The surface that this nanobody covers on its target, a bacterial RelE family toxin-antitoxin protein, is mostly helical, with a hydrophobic patch lying beside a group of charged side chains.

Target sequence: MNKDYEIHYLPLFQDDLMKTVYYISNILENPDAALKLVDDVEKVILKRSQNPLSFEPFRSKHKRKHSYYRIYIRNYVIFYVVIGNVMEVRRFLYNKRDISEYL

Starting nanobody: QVQLQESGGGLVQAGGSLRLSCAASGFIFSLADIGWYRQAPGKEREFVAAIFRIGVILYADSVKGRFTISRDNAKNTVYLQMNSLKPEDTAVYYCAARLVVGGSYLKYWGQGTQVTVSS

Predicted structure:
Amino acid sequence: MNKDYEIHYLPLFQDDLMKTVYYISNILENPDAALKLVDDVEKVILKRSQNPLSFEPFRSKHKRKHSYYRIYIRNYVIFYVVIGNVMEVRRFLYNKRDISEYL
Amino acid sequence: QVQLQESGGGLVQAGGSLRLSCAASGFIFSLADIGWYRQAPGKEREFVAAIFRIGVILYADSVKGRFTISRDNAKNTVYLQMNSLKPEDTAVYYCAARLVVGGSYLKYWGQGTQVTVSS
């Protein structure tokens, strides 16, 4: 039986994504690419929400109550945690080798 | 049954303002992306603005700074505030809703509302 997870987006994730969307749409003057990115981000999050715990958690040096998980999309990474039946989407970051300074 | 009902269109002088409304029913409003598109005579339907369920807002370059999209989840309604209207904004404006089911989008369109901007 598939478990239905609620998806919650933190304001910080929304701000992260909006900055990238603004850059693509307004600075690069490519609103079609910005729209495509948002569509793809929604799709990968929805797909992951069907089995959010079945992927390798992100290794962290800090003690945390909840394991962080990753979704890779293009040159970006999305971080989320699972709390009960909630998939809480926390960050949308450019995929660098060292991203700890942003978490 | 999914329904989208646009309202608020009309005739307005250049430089004027209009507020379009899109009342939605028959689906879970907070789980949909809602957007506005427009079609001028003899032209393809074009994107105007969208408010996504993930909280992101996007505008076409041609309307940025003049139009504002907003959402009232309690009333299941999306608004498009159009300021500083120009004759080239003349078009039929359509509300559209998108739902993601099994990795595919289902799109639903309203009937449209005419906006005419006179010089």
């Amino acid at each position: 039986m598939n478990k239905d997870y609620e998806i919650h987006y933190l304001p910080l994730f929304q701000d992260d994504l909006m900055k990238t969307v603004y850059y693509i749409s307004n600075i690069l003057e490519n609103p079609d690419a910005a729209l495509k990115l948002v569509d793809d981000v929604e799709k990968v999050i929805l797909k992951r929400s069907q089995n959010p715990l079945s992927f390798e958690p992100f290794r962290s040096k800090h003690k945390r109550k909840h394991s962080y998980y990753r979704i890779y999309i293009r040159n970006y990474v999305i971080f989320y945690v699972v709390i009960g039946n909630v998939m809480e989407v926390r960050r949308f970051l450019y995929n660098k080798r060292d991203i700890s300074e942003y978490l | 049954q999914v329904q989208l009902q646009e309202s608020g269109g009309g005739l307005v002088q250049a430089g004027g303002s209009l507020r379009l409304s899109c009342a939605a029913s028959g689906f879970i409003f907070s789980l949909a992306d809602i957007g506005w598109y427009r079609q001028a005579p003899g032209k393809e339907r074009e994107f105007v603005a969208a408010i996504f369920r993930i909280g992101v807002i996007l505008y076409a370059d041609s309307v940025k700074g003049r139009f504002t999209i907003s959402r009232d989840n309690a009333k299941n309604t999306v608004y498009l505030q159009m300021n500083s209207l120009k004759p080239e904004d003349t078009a039929v404006y359509y509300c559209a809703a998108r739902l993601v089911v099994g990795g595919s989008y289902l799109k639903y369109w309203g009937q449209g509302t005419q906006v005419t901007v006179s010089s």

Every structure and binding change here comes from computer prediction, not from measurement. Residues are numbered sequentially along each chain, not by an antibody scheme. Each mutant is built on and compared with the running best, initially the starting nanobody.

## Mutant 1: position 58

Problem: Binder L58, in CDR2, rests against target A34 and L35. What does L to I at position 58 do?

Solution: It is predicted to strengthen binding and is kept. I58 also reaches target V21, and binder K64 gains hydrogen bonding to target S25. Branching nearer the backbone probably fits this hydrophobic patch better.

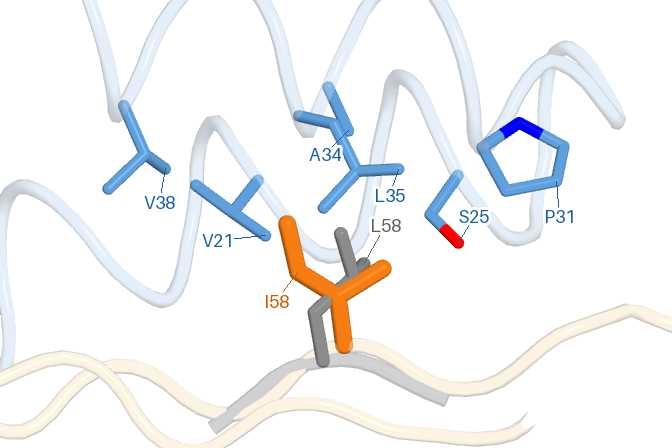
L to I at position 58 near target V21, A34 and L35, with the old side chain gray, the new one orange and target residues blue. Each close-up shows one of several predicted models, with close polar atoms joined by dashes; the text goes by what most predictions agree on, which may be fewer bonds.

## Mutant 2: positions 53 and 100

Problem: Binder R53 (CDR2) forms a salt bridge with target E42, and binder V100 (CDR3) touches target L46. What follows from R to V at position 53 with V to L at position 100?

Solution: Computed binding goes up, and both substitutions carry forward. V53 only grazes the target, while L100 spans target E42, K43 and L46. This mutant alone cannot show which substitution helps.

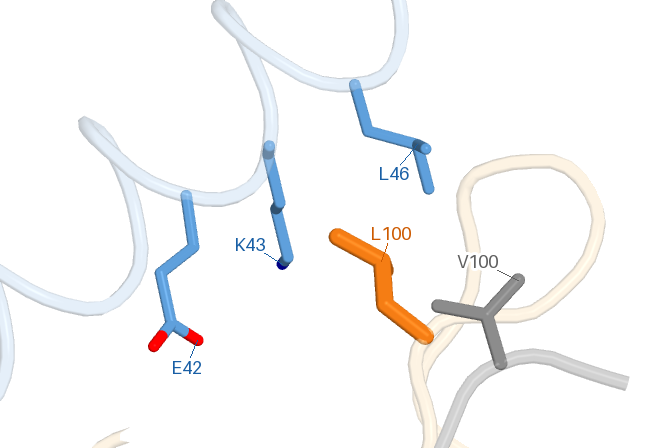
V to L at position 100, beside target E42, K43 and L46.

## Mutant 3: position 52

Problem: Binder F52, in CDR2, lies against target L35 and V38. How does F to I at position 52 fare?

Solution: It scores far below the running best and is dropped. No reliable complex is predicted, so contacts cannot explain the loss, but hydrophobicity alone seems not to replace the aromatic ring.

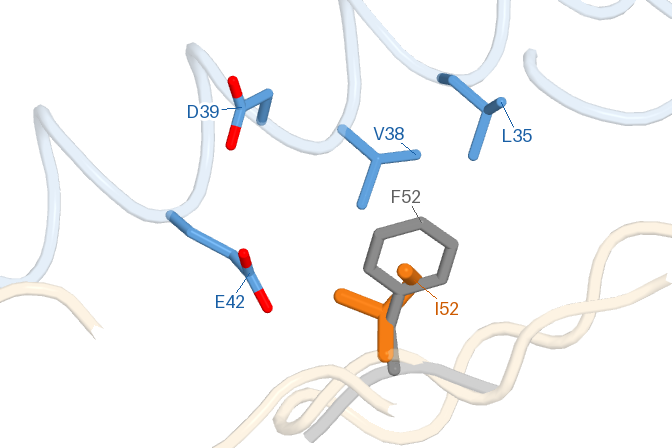
F to I at position 52, near target L35 and V38.

## Mutant 4: positions 33 and 52

Problem: Binder D33 (CDR1) sits near the like charge of target E42, and binder F52 covers target L35 and V38. What happens with D to W at position 33 and F to E at position 52?

Solution: Predicted affinity decreases sharply, and neither is kept. The binder's placement becomes uncertain. Glutamate plausibly suits this hydrophobic and acidic area poorly, though the two effects cannot be separated.

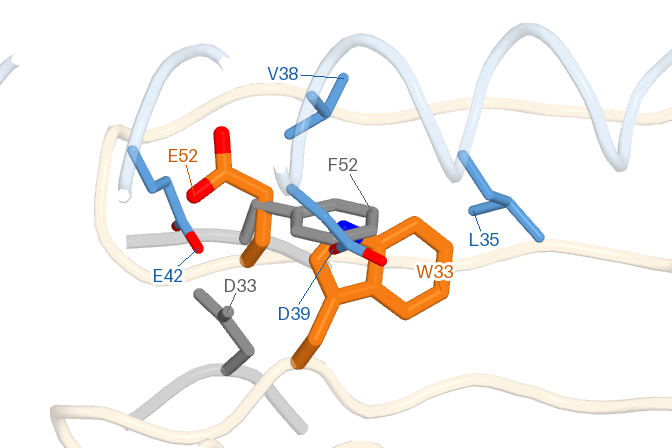
D to W at position 33 and F to E at position 52, with target L35, V38, D39 and E42.

## Mutant 5: position 55

Problem: Binder G55, in CDR2, only brushes target Q14 and M18. What does G to R at position 55 do?

Solution: Computed binding goes down steeply, so glycine stays. There is no dependable structure to inspect, but the loop may need glycine's small size or backbone freedom.

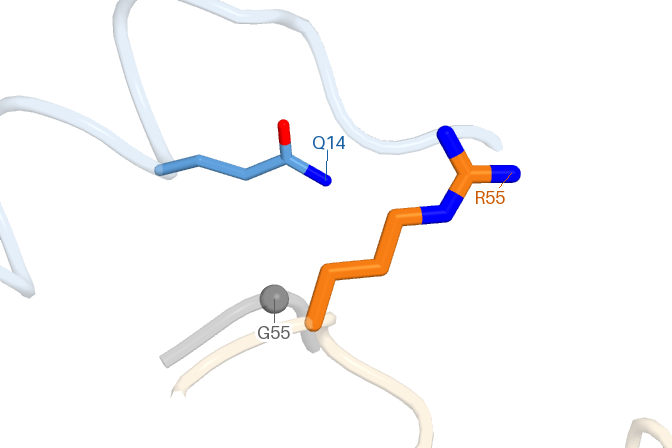
G to R at position 55, beside target Q14.

## Mutant 6: position 59

Problem: Binder Y59, in CDR2, makes marginal contact with target S25 and P31. How does Y to L at position 59 compare?

Solution: It is predicted to weaken binding and is discarded. L59 is just as peripheral, but binder I58 loses contact with target P31. Tyrosine may help position its neighbour.

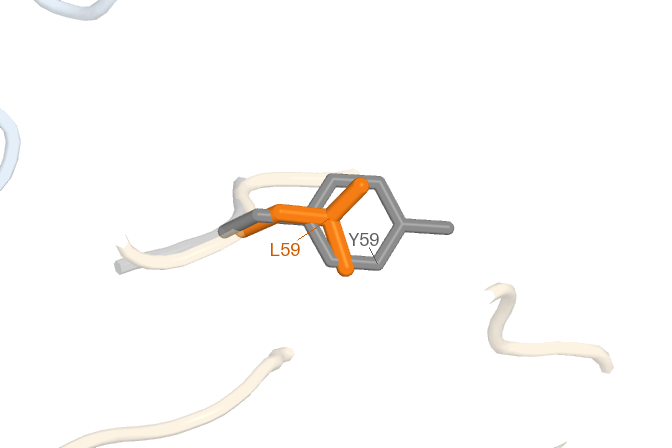
Y to L at position 59, with no target residue near enough to draw.

## Mutant 7: position 57

Problem: Binder I57, in CDR2, grazes target V21. What comes of I to T at position 57?

Solution: Predicted affinity increases, making this the running best. T57 lightly touches target M18 and V21, a difference too small to explain the gain.

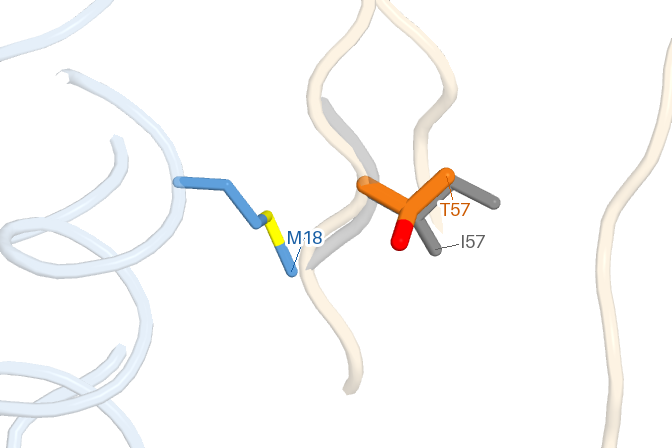
I to T at position 57, beside target M18.

## Mutant 8: positions 33 and 59

Problem: Binder D33 lies near target E42, and binder Y59 skims target S25 and P31. What do D to L at position 33 and Y to L at position 59 do together?

Solution: The pair scores far below the running best and is dropped. No trustworthy complex emerges. L59 alone costs less in mutant 6, hinting that L33 adds harm despite removing a like charge.

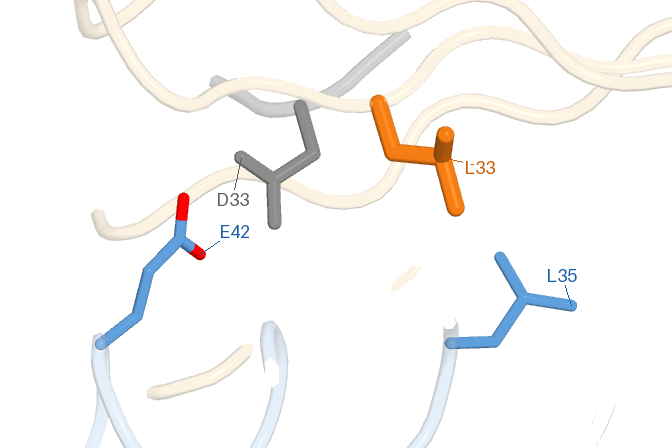
D to L at position 33, near target L35 and E42.

## Mutant 9: position 55

Problem: Binder G55 now brushes only target Q14. What is the effect of G to Q at position 55?

Solution: Computed binding goes down, and glycine is retained. Q55 scarcely meets target Q14, while binder D33 comes near the like charge of target D39. A side chain here may disturb the loop for little return.

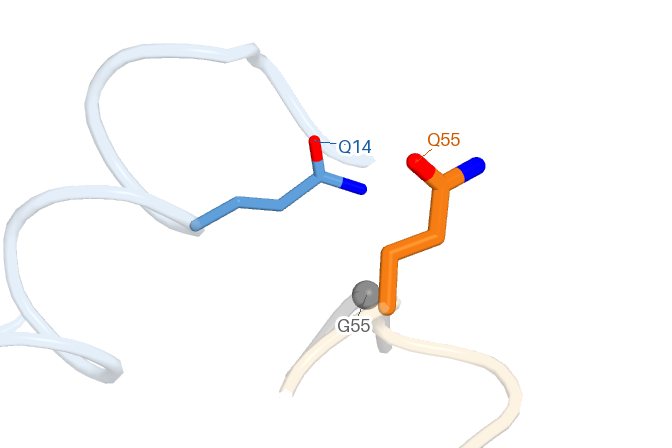
G to Q at position 55, beside target Q14.

## Mutant 10: position 58

Problem: Binder I58 contacts target V21, P31, A34 and L35. What does I to L at position 58 do in this background?

Solution: Predicted affinity decreases, so isoleucine stays. L58 holds on to target L35 alone, and binder D61 loses target P31. As in mutant 1, shape appears to matter between equally sized side chains.

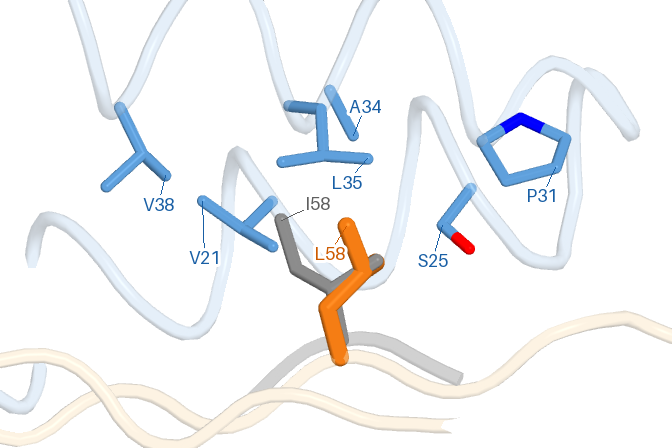
I to L at position 58, among target V21, P31, A34 and L35.

## Mutant 11: position 58

Problem: With binder I58 still against target V21, P31, A34 and L35, how does I to P at position 58 fare?

Solution: It is predicted to weaken binding greatly and is rejected. The binder cannot be placed with confidence. Proline is shorter and lacks a backbone NH, so it may underfill the patch and distort the chain.

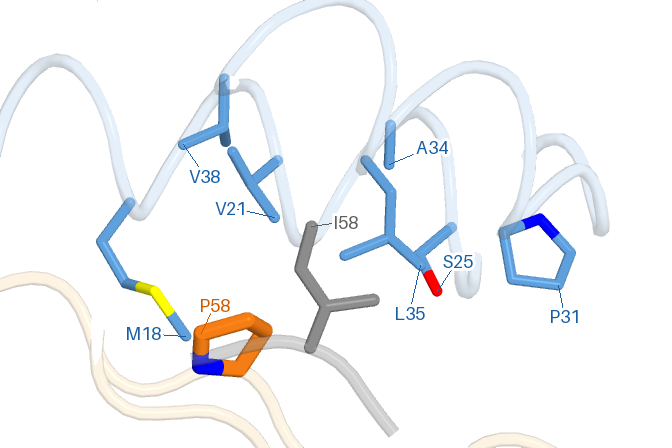
I to P at position 58, among target V21, P31, A34 and L35.

## Mutant 12: position 55

Problem: Binder G55 sits just within reach of target Q14. What follows from G to H at position 55?

Solution: The mutant scores below the running best and is set aside. H55 touches and hydrogen bonds to target Q14, but binder I54 loses its backbone hydrogen bond to that residue, and binder V56 loses target V38. The exchange seems unfavorable.

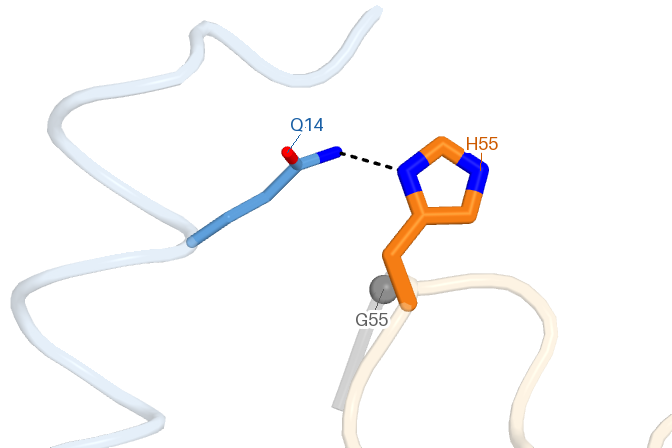
G to H at position 55, beside target Q14.

## Mutant 13: position 57

Problem: Binder T57 lightly touches target M18 and V21. What does T to W at position 57 do?

Solution: Computed binding goes up markedly, and W57 joins the running best. It settles against target M18, and binder L100 regains target E42. The broad ring probably buries methionine surface that isoleucine and threonine hardly reach.

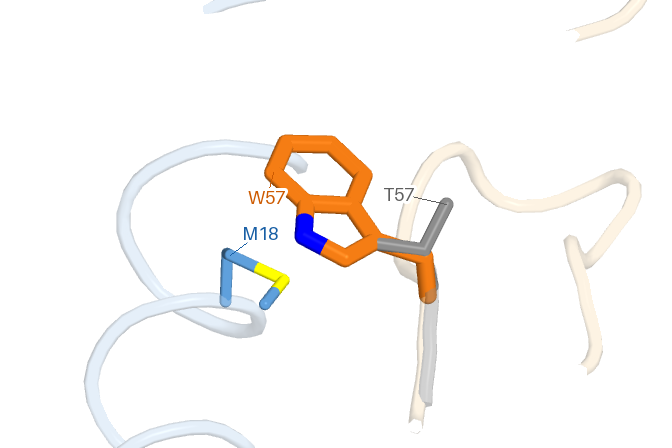
T to W at position 57, beside target M18.

## Mutant 14: position 52

Problem: Binder F52 covers target L35 and V38. What is the result of F to K at position 52?

Solution: Predicted affinity decreases, and phenylalanine stays. K52 keeps target V38 and forms a salt bridge with target D39, but loses L35. Lysine's reach and charge may partly compensate for the ring, which would explain a milder loss than with isoleucine.

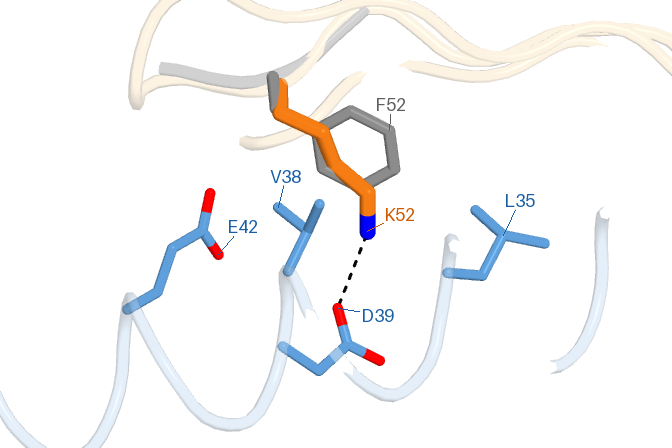
F to K at position 52, near target L35, V38 and D39.

## Mutant 15: positions 55 and 103

Problem: Binder G55 grazes target Q14, and binder G103 (CDR3) grazes target K43. What happens with G to Q at position 55 and G to Y at position 103?

Solution: Computed binding goes down, and neither carries forward. Q55 rests against target Q14, while Y103 meets target K47 and hydrogen bonds to target Q50. Binder I54, however, loses its backbone bond to target Q14 and its contact with E42. Mutant 9 makes Q55 a likely cause, leaving Y103's own effect unknown.

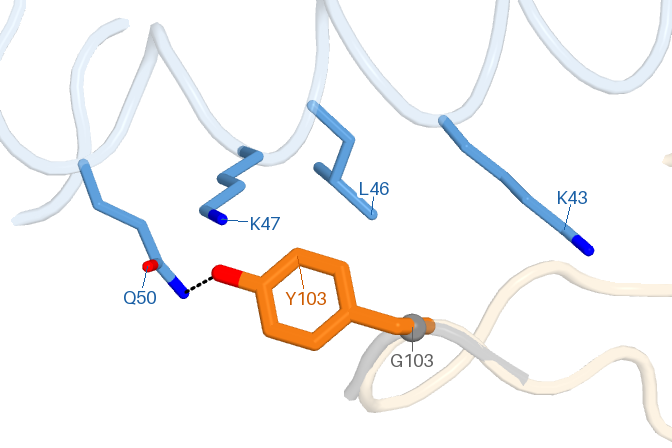
G to Y at position 103, near target K43, K47 and Q50.

## Mutant 16: position 100

Problem: Binder L100 spans target E42, K43 and L46. How does L to V at position 100 compare?

Solution: Predicted affinity is about the same, and leucine remains. V100 touches only target L46, but binder Y105 shifts its packing to target E42 and L46, perhaps compensating. This hints that V53 matters more in mutant 2, although the background differs.

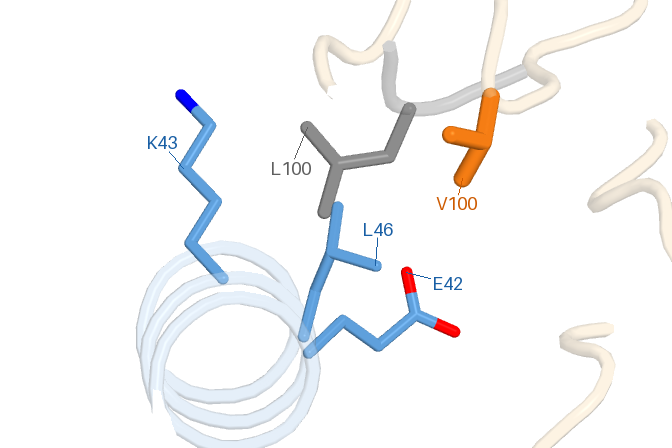
L to V at position 100, beside target E42, K43 and L46.

## Mutant 17: position 98

Problem: Binder R98, in CDR3, forms salt bridges with target D39 and E42. What does R to S at position 98 do?

Solution: It scores about level with the running best and is not adopted. S98 has no lasting target contact. The bridges may earn little more than the cost of stripping water from their charges.

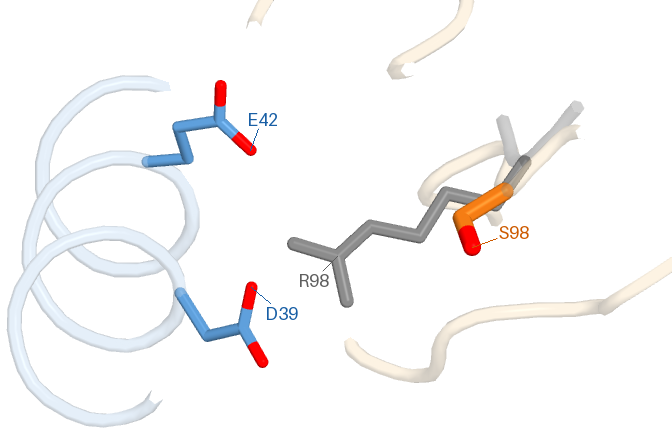
R to S at position 98, near target D39 and E42.

## Mutant 18: position 98

Problem: Binder R98 still pairs with target D39 and E42. What about R to N at position 98?

Solution: Computed binding is essentially unchanged, and arginine stays. N98 also makes no consistent target contact, supporting the inference that these salt bridges are dispensable.

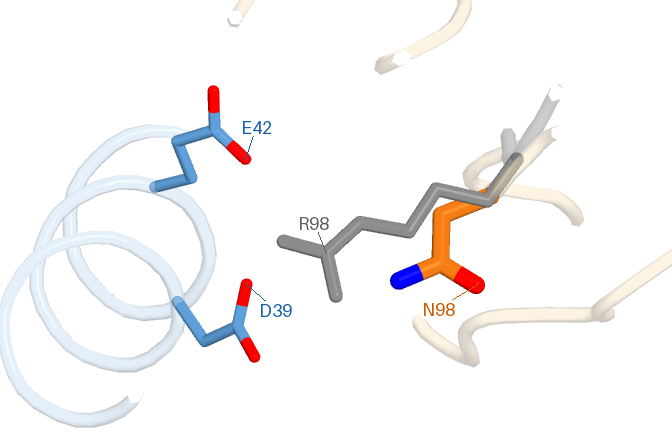
R to N at position 98, near target D39 and E42.

## Mutant 19: position 55

Problem: Binder G55 has only faint contact with target Q14. What comes of G to T at position 55?

Solution: It is predicted to weaken binding severely and is dropped. T55 hydrogen bonds to target Q14, while binder I54's backbone bond to that residue disappears. Since mutant 9 declines without losing that bond, the likelier common cause is a loop shape that favors glycine.

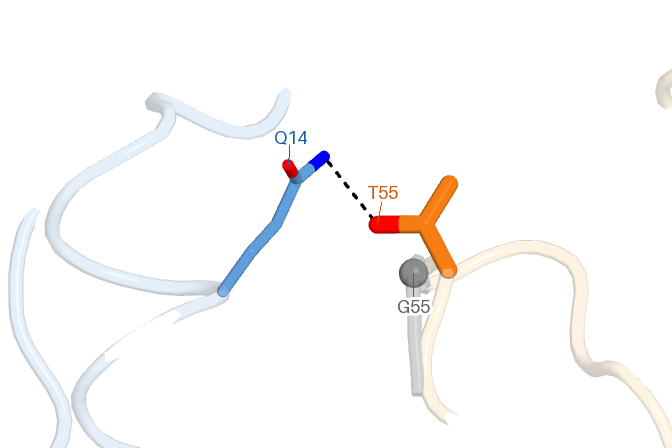
G to T at position 55, beside target Q14.

## The overall best

Mutant 13 is the best design, with predicted binding far above that of the start. It carries R to V at position 53, I to W at position 57, L to I at position 58 and V to L at position 100.

Final nanobody: QVQLQESGGGLVQAGGSLRLSCAASGFIFSLADIGWYRQAPGKEREFVAAIFVIGVWIYADSVKGRFTISRDNAKNTVYLQMNSLKPEDTAVYYCAARLLVGGSYLKYWGQGTQVTVSS

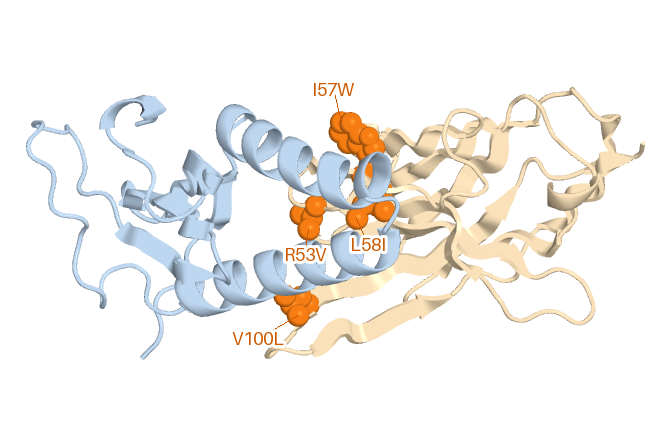
The final complex, with the target pale blue, the binder pale orange and side chains that differ from the start as orange spheres.

## What this target wants

The predictions favor a hydrophobic CDR2 shaped to the target's helices: aromatic F52 on target L35 and V38, a large ring at position 57 on target M18, and isoleucine at position 58 among target V21, P31, A34 and L35. Binder I54 and V56 extend this contact to target L17, though neither is varied. Glycine at position 55 and tyrosine at position 59 are preferred despite hardly touching the target.

CDR3, facing the charged side of the site, appears more tolerant. Position 100 accepts leucine or valine, and position 98 accepts arginine, serine or asparagine.

The predictions argue against adding a side chain at binder position 55, removing the ring at 52 or 59, or placing leucine or proline at 58. Replacing binder D33 with a hydrophobic residue also looks risky, though it is never tried alone. A new hydrogen bond or salt bridge is not expected to repay disturbed CDR2 packing.